# Nanobody replacements against FRMPD2

The target is human FERM and PDZ domain-containing protein 2 (FRMPD2).

Target sequence: RDLCVVLLNGQHLEVKCDVESTVGAVFNAVTSFANLEELTYFGLAYMKSKEFFFLDSETRLCKIAPEGWREQPQKTSMNTFTLFLRIKFFVSHYGLLQHSLTRHQFYLQLRKDILEERLYCNEEILLQLGVLALQAEFGNYPKEQVESKPYFHVEDYIPASLIERMTALRVQVEVSEMHRLSSALWGEDAELKFLRVTQQLPEYGVLVHQVFSEKRRPEEEMALGICAKGVIVYEVKNNSRIAMLRFQWRETGKISTYQKKFTITSSVTGKKHTFVTDSAKTSKYLLDLCSAQHGFNAQMG

Starting nanobody: EVQLVESGGGLVQPGGSLTLSCAASGFTFSDYALAWYRQAPGKKRELVAGITSGGSTVYMDSVKGRFTISRDNAKNSVYLQMNSLRAEDTAVYYCAKEFGYDTLTGTYYFDYWGQGTLVTVSS

A model of the two together, with the target as the first chain:
């Protein structure tokens, strides 16, 4: 049987496996192909409703595969089984990563998350990151540049929402001018500066998942951000999220689930904060993700 | 409704063995950790053994090597095999289901207790 694994460089890897194969077997094959050695930060995820859900290594592929994948070896667009190699655990500083290839994977995911608007920051930082990505690929501003002729596609470096707000022409001009005025920087050095900037962002390393208030109003869409430092509660409005509460792990105390409900009981105030998820399985996943992120944080400290 | 029903307790001589069973219902059994706790007269309830959904186990120091926790996801059941029993093992034994995660201790914690099953170790 075949499944597709999307790598962070955009490559689609076809993996041949048995119907009884586990996620762990696929993970080992993919990371070996990619020559990754620092494996503890990575996982395989599936995408549901534009969110990534990480899989346990013991999970059998047949339990998560689309209908018909097991019985029908011929692929169609409706039964294509796709997983994603993603970073699950984000180090506080890129210097903790021992291998340049690992740092490159962090750069690739952070760049992709910026472009796909999973990681938000203000307009000034978005332009700065775009220039750093341009420098990583092309180095210095081209000395033989014809002033009015573009040398890059703005969509490859700047998120669509900013392009729409500023216009493509203005983005082109501003990014080009910033590139022209920038210090000589290219390749890995530009990627490291990109990492340095992104690791300072409030949402760096935050895994965001949709939840809802216990109230039944649609306007009360919310999200939980789960990261090494703790949990962030967001209110979501007009495709924008606003942090309402932040819990460090020591402030979180107890996390519990019941059916579709996910509850944080603050260790400081004793107050309970309850959220509704789409299923008991999602509630359990969020609790396990909190446990995993908390454990990672303890190892970092 | 989450239900946990313990069985298998009884009177046994020191050095003897017992197997405790716990039948579970009202939740997706395979997704959750299960644990055995015990409470001796006049003492606080204490963790004896736990088993994760993936099958990893933990034991209190005094029972390591003597007790074995196991689970059967097809039967929605968790077991405690108790060997080389001692008088200090006398207690009511409770089965419990994972309820949450405690960030102060870094451990999963349990609730939804059964009625308990009495184990008495006496000559």
């Amino acid at each position: 049987r075949d499944l597709c694994v999307v790598l962070l460089n955009g490559q689609h890897l076809e993996v041949k496996c048995d119907v009884e194969s586990t996620v762990g077997a696929v993970f080992n094959a993919v990371t070996s192909f990619a020559n990754l050695e620092e494996l503890t930060y990575f996982g395989l995820a599936y995408m549901k409703s534009k969110e990534f859900f990480f899989l346990d290594s013991e999970t059998r592929l047949c339990k998560i595969a689309p209908e018909g994948w097991r019985e029908q070896p011929q692929k169609t667009s409706m039964n294509t089984f796709t997983l994603f190699l993603r970073i699950k655990f984000f180090v506080s500083h890129y210097g903790l990563l021992q291998h340049s290839l690992t740092r490159h994977q962090f750069y690739l995911q952070l760049r992709k998350d910026i472009l796909e608007e999973r990681l938000y920051c203000n307009e000034e930082i978005l332009l700065q990151l775009g220039v750093l990505a341009l420098q990583a690929e092309f180095g210095n501003y081209p000395k033989e540049q014809v002033e009015s002729k573009p040398y890059f596609h703005v969509e490859d470096y700047i998120p669509a929402s900013l392009i729409e707000r500023m216009t493509a022409l203005r983005v082109q001009v501003e990014v080009s001018e910033m590139h022209r005025l920038s210090s000589a920087l290219w390749g890995e050095d530009a990627e490291l500066k990109f990492l340095r900037v992104t690791q300072q962002l409030p949402e760096y390393g935050v895994l965001v998942h949709q939840v809802f208030s216990e109230k039944r109003r649609p306007e009360e869409e919310m999200a939980l951000g789960i990261c090494a430092k703790g949990v962030i509660v967001y209110e979501v409005k007009n495709n924008s999220r606003i942090a309402m509460l932040r819990f460090q792990w020591r402030e979180t105390g107890k996390i519990s689930t019941y059916q579709k409900k996910f509850t944080i009981t603050s260790s400081v105030t004793g107050k309970k904060h309850t959220f509704v998820t789409d299923s008991a399985k999602t509630s359990k996943y969020l609790l396990d993700l909190c446990s995993a992120q908390h454990g990672f944080n303890a190892q970092m400290g | 409704e989450v239900q946990l029903v313990e069985s298998g307790g009884g009177l046994v001589q020191p050095g003897g063995s017992l197997t405790l069973s716990c039948a579970a219902s009202g939740f997706t059994f395979s997704d959750y950790a299960l644990a055995w706790y015990r409470q001796a007269p006049g003492k606080k309830r204490e963790l004896v053994a736990g088993i994760t959904s993936g099958g990893s186990t933990v034991y209190m120091d005094s029972v390591k090597g003597r007790f074995t926790i196991s689970r059967d996801n097809a039967k929605n059941s968790v077991y405690l095999q108790m060997n080389s029993l001692r008088a200090e093992d006398t207690a009511v034994y409770y089965c419990a289901k994972e309820f949450g995660y405690d960030t102060l201790t870094g451990t999963y914690y349990f609730d939804y207790w059964g009625q308990g099953t009495l184990v008495t170790v006496s000559s």

Every structure and outcome here reflects how a prediction model sees the interface, and none comes from an experiment.

## Design 1: Thr103 to Ser, Leu104 to Phe

What happens with a smaller residue at 103 and an aromatic at 104 in the binder's CDR3 loop (numbered sequentially along the chain)?

Prediction: The modelled interface deteriorates sharply. Originally, Thr103 hydrogen-bonds to the backbone of target Trp249 and Gly253, while Leu104 rests against target Arg250. The variant cannot be placed reliably, so its contacts offer no explanation.

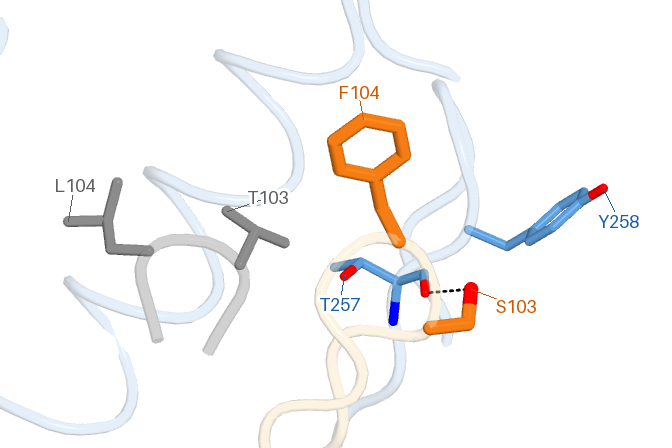
Thr103 to Ser and Leu104 to Phe, old binder overlaid on the new pose, with old side chains gray, new ones orange, and target Thr257 and Tyr258 blue. In every panel, a dashed line is a polar contact in that particular model; some don't hold up in repeat predictions, and the text doesn't count them.

## Design 2: Thr103 to Ser, Leu104 to Ile, Thr107 to Glu

How does the same serine fare alongside isoleucine and an added acid?

Prediction: Modelled binding is about level, and the incumbent, the best design so far, stays. The pose changes: Ser103 hydrogen-bonds to target Thr257, Ile104 meets target Gln259, and Glu107 forms a salt bridge with target Lys284. These may offset the original contacts lost.

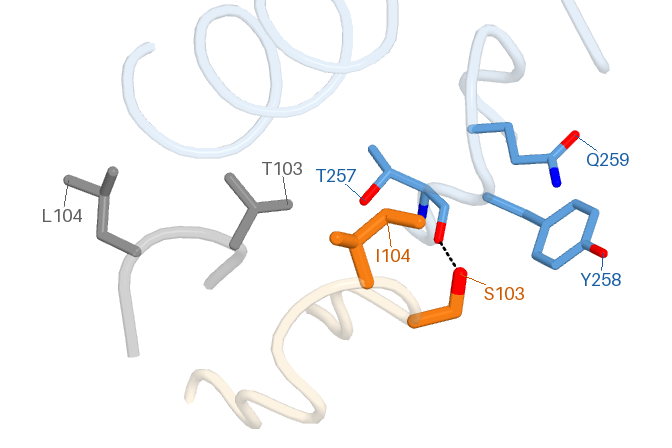
Thr103 to Ser and Leu104 to Ile, old binder overlaid on the new pose, with target Thr257, Tyr258 and Gln259.

## Design 3: Thr103 to Ser, Leu104 to Tyr

What if tyrosine accompanies the serine?

Prediction: This design is predicted to bind more weakly. Ser103 again moves to target Thr257, but Tyr104 finds no lasting partner. No serine variant reliably keeps the starting pose, suggesting that threonine's methyl group helps seat the loop.

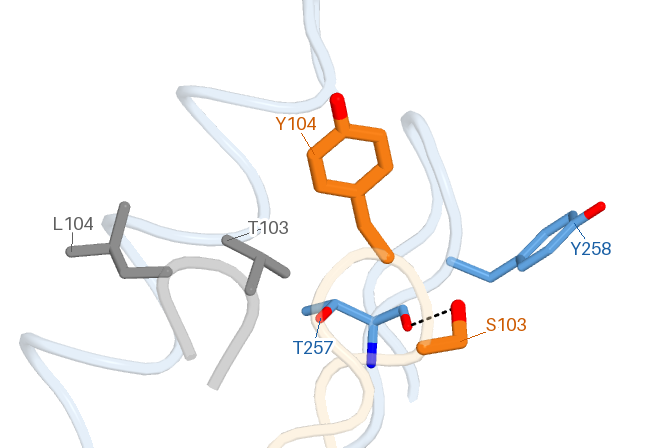
Thr103 to Ser and Leu104 to Tyr, old binder overlaid on the new pose, with target Thr257 and Tyr258.

## Design 4: Phe99 to Thr, Thr103 to Val, Leu104 to Glu

What comes of making 103 nonpolar and 99 and 104 polar?

Prediction: The modelled interface improves, making this the incumbent. Val103 gives up threonine's hydroxyl bonds but still nestles against target Trp249, Thr252 and His294, and adds Ile255. Thr99 loses contact with target Ser256 while keeping the backbone bond to Thr257, and residue 104 shifts from target Arg250 to Gly253. Binder Tyr112 also reaches target Tyr258. A better nonpolar fit at 103 is plausible, though no replacement is tested alone.

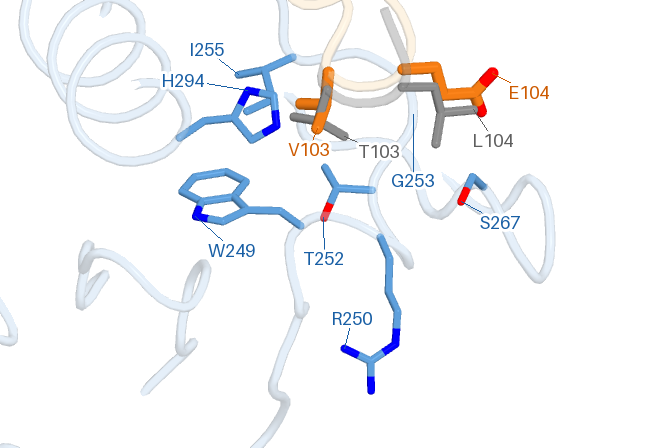
Thr103 to Val and Leu104 to Glu among target residues including Trp249, Gly253, Ile255 and His294.

## Design 5: Thr52 to Arg, Thr99 to Phe, Val103 to Ile

How does the interface respond to three larger side chains?

Prediction: The combination is predicted to weaken binding. Arg52, like the threonine before it, makes no stable contact, and Phe99 regains target Ser256. Ile103 loses valine's contact with target Ile255, so it may fit less well, although the other replacements could contribute.

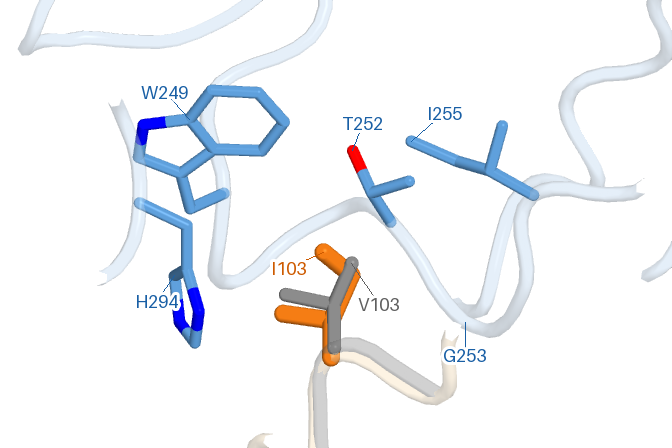
Val103 to Ile with target Trp249, Thr252, Gly253, Ile255 and His294.

## Design 6: Asp31 to Glu, Ala33 to Arg, Gly50 to Tyr

What do longer side chains in CDR1 and CDR2 do?

Prediction: Slightly tighter binding is expected, and this becomes the incumbent. Arg33 gains a salt bridge with target Asp288, though near the like-charged Lys284. Glu31 touches target Lys281 without aspartate's salt bridge, and position 50 remains unengaged. Elsewhere, binder Ser56 hydrogen-bonds to target Glu58, and binder Glu98 settles against target Lys284. The gains may narrowly outweigh the costs.

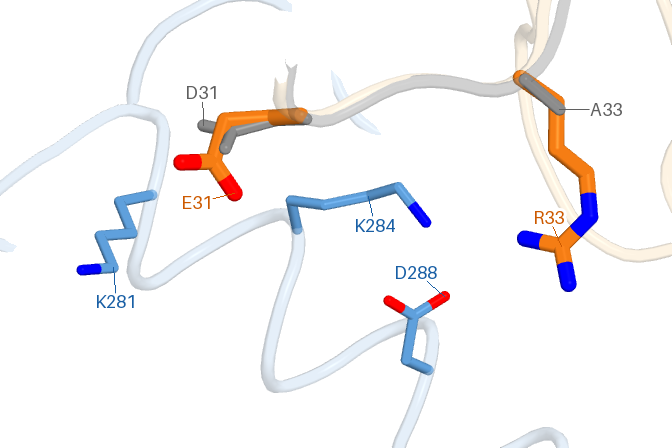
Asp31 to Glu and Ala33 to Arg with target Lys281, Lys284 and Asp288.

## Design 7: Thr99 to Ile, Glu104 to Ala

Does polarity matter at these CDR3 positions?

Prediction: Modelled binding hardly changes, so the incumbent stays. Ile99 keeps the backbone bond to target Thr257, which needs no particular side chain, and residue 104 only grazes the target either way. The recent Ser56 and Glu98 gains disappear without evident cost.

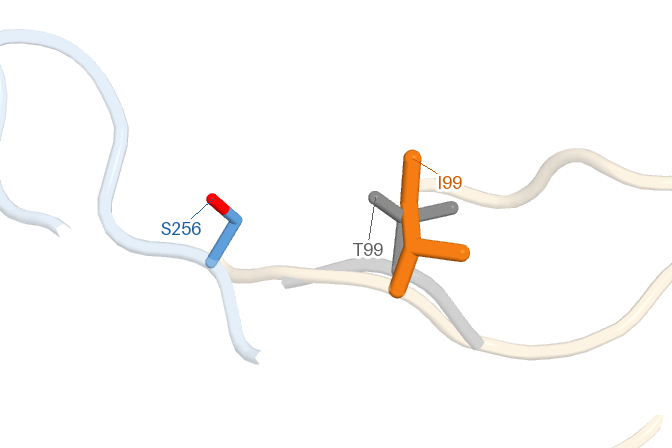
Thr99 to Ile beside target Ser256.

## Design 8: Glu104 to Ala, Phe110 to Tyr

What if that alanine comes with a hydroxyl at 110?

Prediction: The modelled interface holds steady, and neither replacement is kept. Ala104 merely brushes target Gly253, and neither ring at 110 engages the target. Binder Arg33 loses its salt bridge with target Asp288.

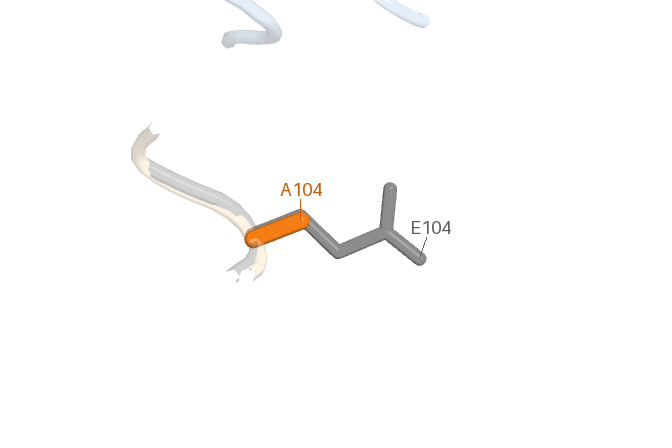
Glu104 to Ala, with no target residue near enough to draw.

## Design 9: Phe110 to Tyr

What does the tyrosine do alone?

Prediction: Expected binding is essentially unchanged, leaving the incumbent in place. Position 110 still has no steady partner. The Arg33 bridge vanishes again, suggesting that it contributes little.

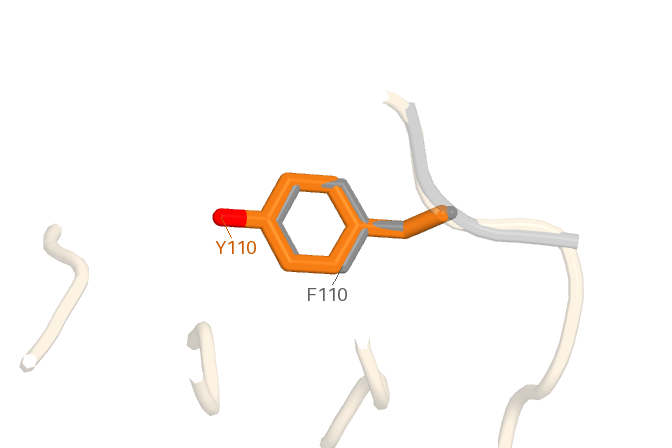
Phe110 to Tyr, with no target residue within drawing range.

## Design 10: Glu31 to Asp, Ser53 to His, Thr99 to Val, Glu104 to Ala, Phe110 to Tyr

How do replacements across all three binding loops add up?

Prediction: The modelled interface improves slightly, and all five are carried forward. Asp31 forms salt bridges with target Lys63 and Lys281, where glutamate only touched the latter. His53, unlike serine, lies against target Asp56 and hydrogen-bonds to it. Contacts at 99, 104 and 110 are unchanged, while Arg33 loses both its bridge and its closeness to target Lys284. Positions 31 and 53 are plausible contributors, but neither is isolated.

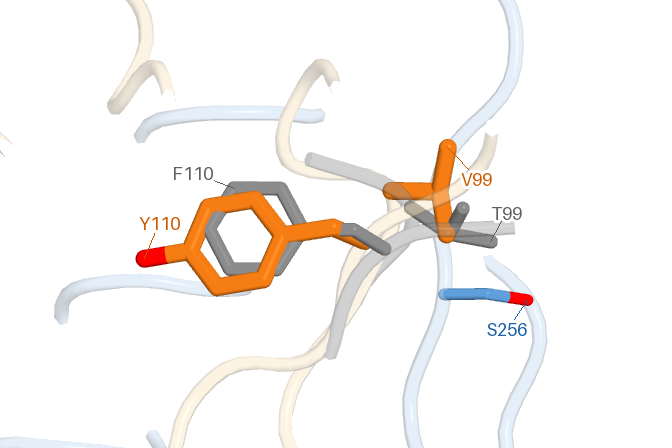
Thr99 to Val and Phe110 to Tyr, with target Ser256.

## Design 11: His53 to Ser, Val99 to Ile

What follows from restoring serine at 53 while enlarging 99?

Prediction: Computed binding stays much the same, and the incumbent remains. Ile99 preserves the backbone bond, but Ser53 lets go of target Asp56, and the links to target Lys63 and Glu58 also lapse. These polar contacts appear dispensable.

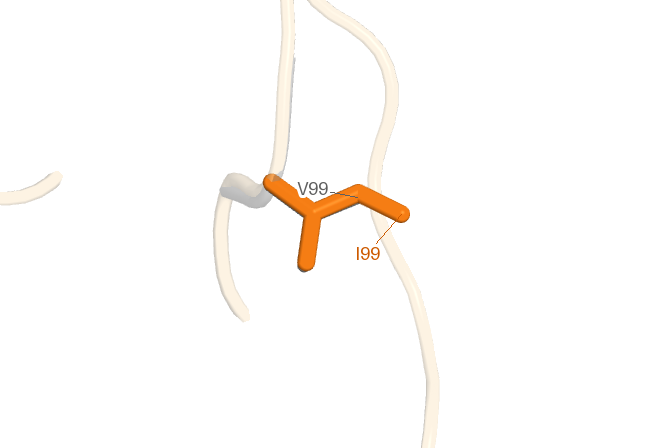
Val99 to Ile, with no target residue close enough to show.

## Design 12: Ser30 to Asp, Val99 to Thr, Thr107 to Lys

Do two new charges and a hydroxyl shift the balance?

Prediction: The modelled interface is about as good as the incumbent's, and nothing is adopted. Ser30 only skims target Lys63, whereas Asp30 hydrogen-bonds to it through its own backbone. Thr99 retains the bond to target Thr257, and 107 remains unpartnered. Neither new charge forms a salt bridge, which may explain the indifference.

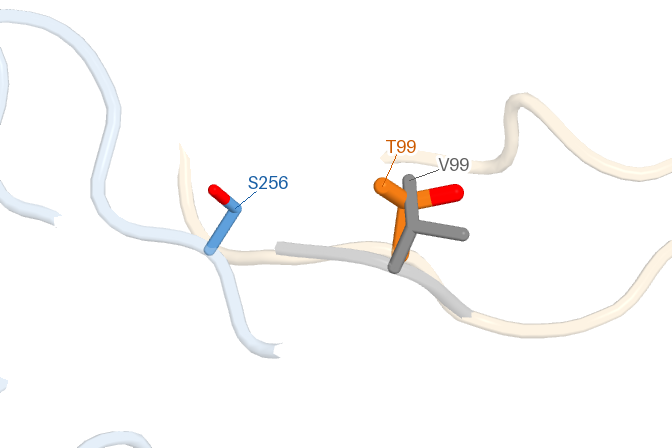
Val99 to Thr beside target Ser256.

## Design 13: Tyr32 to Glu, Glu98 to Tyr, Tyr101 to Ile

What if a tyrosine and a glutamate trade places while 101 becomes aliphatic?

Prediction: Binding is predicted to weaken greatly, with no dependable pose. In the incumbent, Tyr32 leans on target Lys284 and Glu98 pairs with its charge, while Tyr101 lies along target Leu287, Ser291 and His294, hydrogen-bonding to the histidine. At least part of this grip on the target helix seems essential.

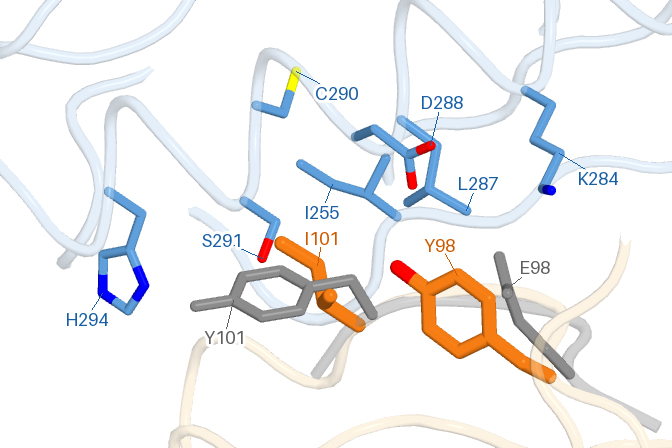
Tyr101 to Ile and Glu98 to Tyr among target residues including Lys284, Leu287, Ser291 and His294.

## Design 14: Gly54 to Glu

How does an acid fare in place of this CDR2 glycine?

Prediction: The modelled interface deteriorates. Gly54 scarcely reaches target Glu58, whereas Glu54 hydrogen-bonds to target Thr59 and forms a salt bridge with Lys63. However, it presses against the target's acidic Asp56 and Glu58, and binder Asp31, His53 and Ser56 lose contacts. Charge repulsion and disturbed neighbors may outweigh the new bonds.

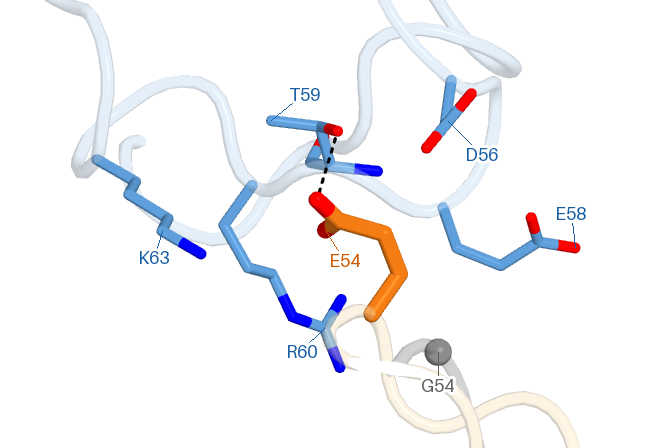
Gly54 to Glu with target Asp56, Glu58, Thr59, Arg60 and Lys63.

## The final design and what the target favors

Design 10 is the overall best, predicted to bind far more tightly than the starting nanobody.

Final sequence: EVQLVESGGGLVQPGGSLTLSCAASGFTFSDYRLAWYRQAPGKKRELVAYITHGGSTVYMDSVKGRFTISRDNAKNSVYLQMNSLRAEDTAVYYCAKEVGYDVATGTYYYDYWGQGTLVTVSS

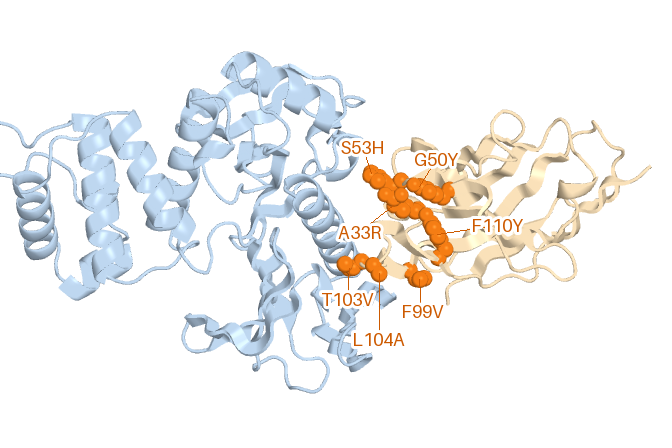
The final complex, with the target pale blue, the binder pale orange and side chains that differ from the start as orange spheres.

The predictions favor a CDR3 whose backbone at 99, 101 and 103 bonds to the target strand at Thr257, Ile255 and Gly253. The best designs place compact, nonpolar valine at 103 and lay Tyr101 and Tyr108 against the helix around target Leu287 and Ser291. They also keep Tyr32 and acidic Glu98 beside target Lys284.

Position 99 accepts threonine, valine or isoleucine, 104 glutamate or alanine, and 110 phenylalanine or tyrosine. Polar contacts from binder Asp31 and His53 accompany only a slight predicted gain.

The predictions disfavor glutamate at 54, beside the target's acidic loop, and replacing Tyr32, Glu98 and Tyr101 together. Serine at 103 with an aromatic at 104 is also disfavored, as is, less certainly, isoleucine at 103.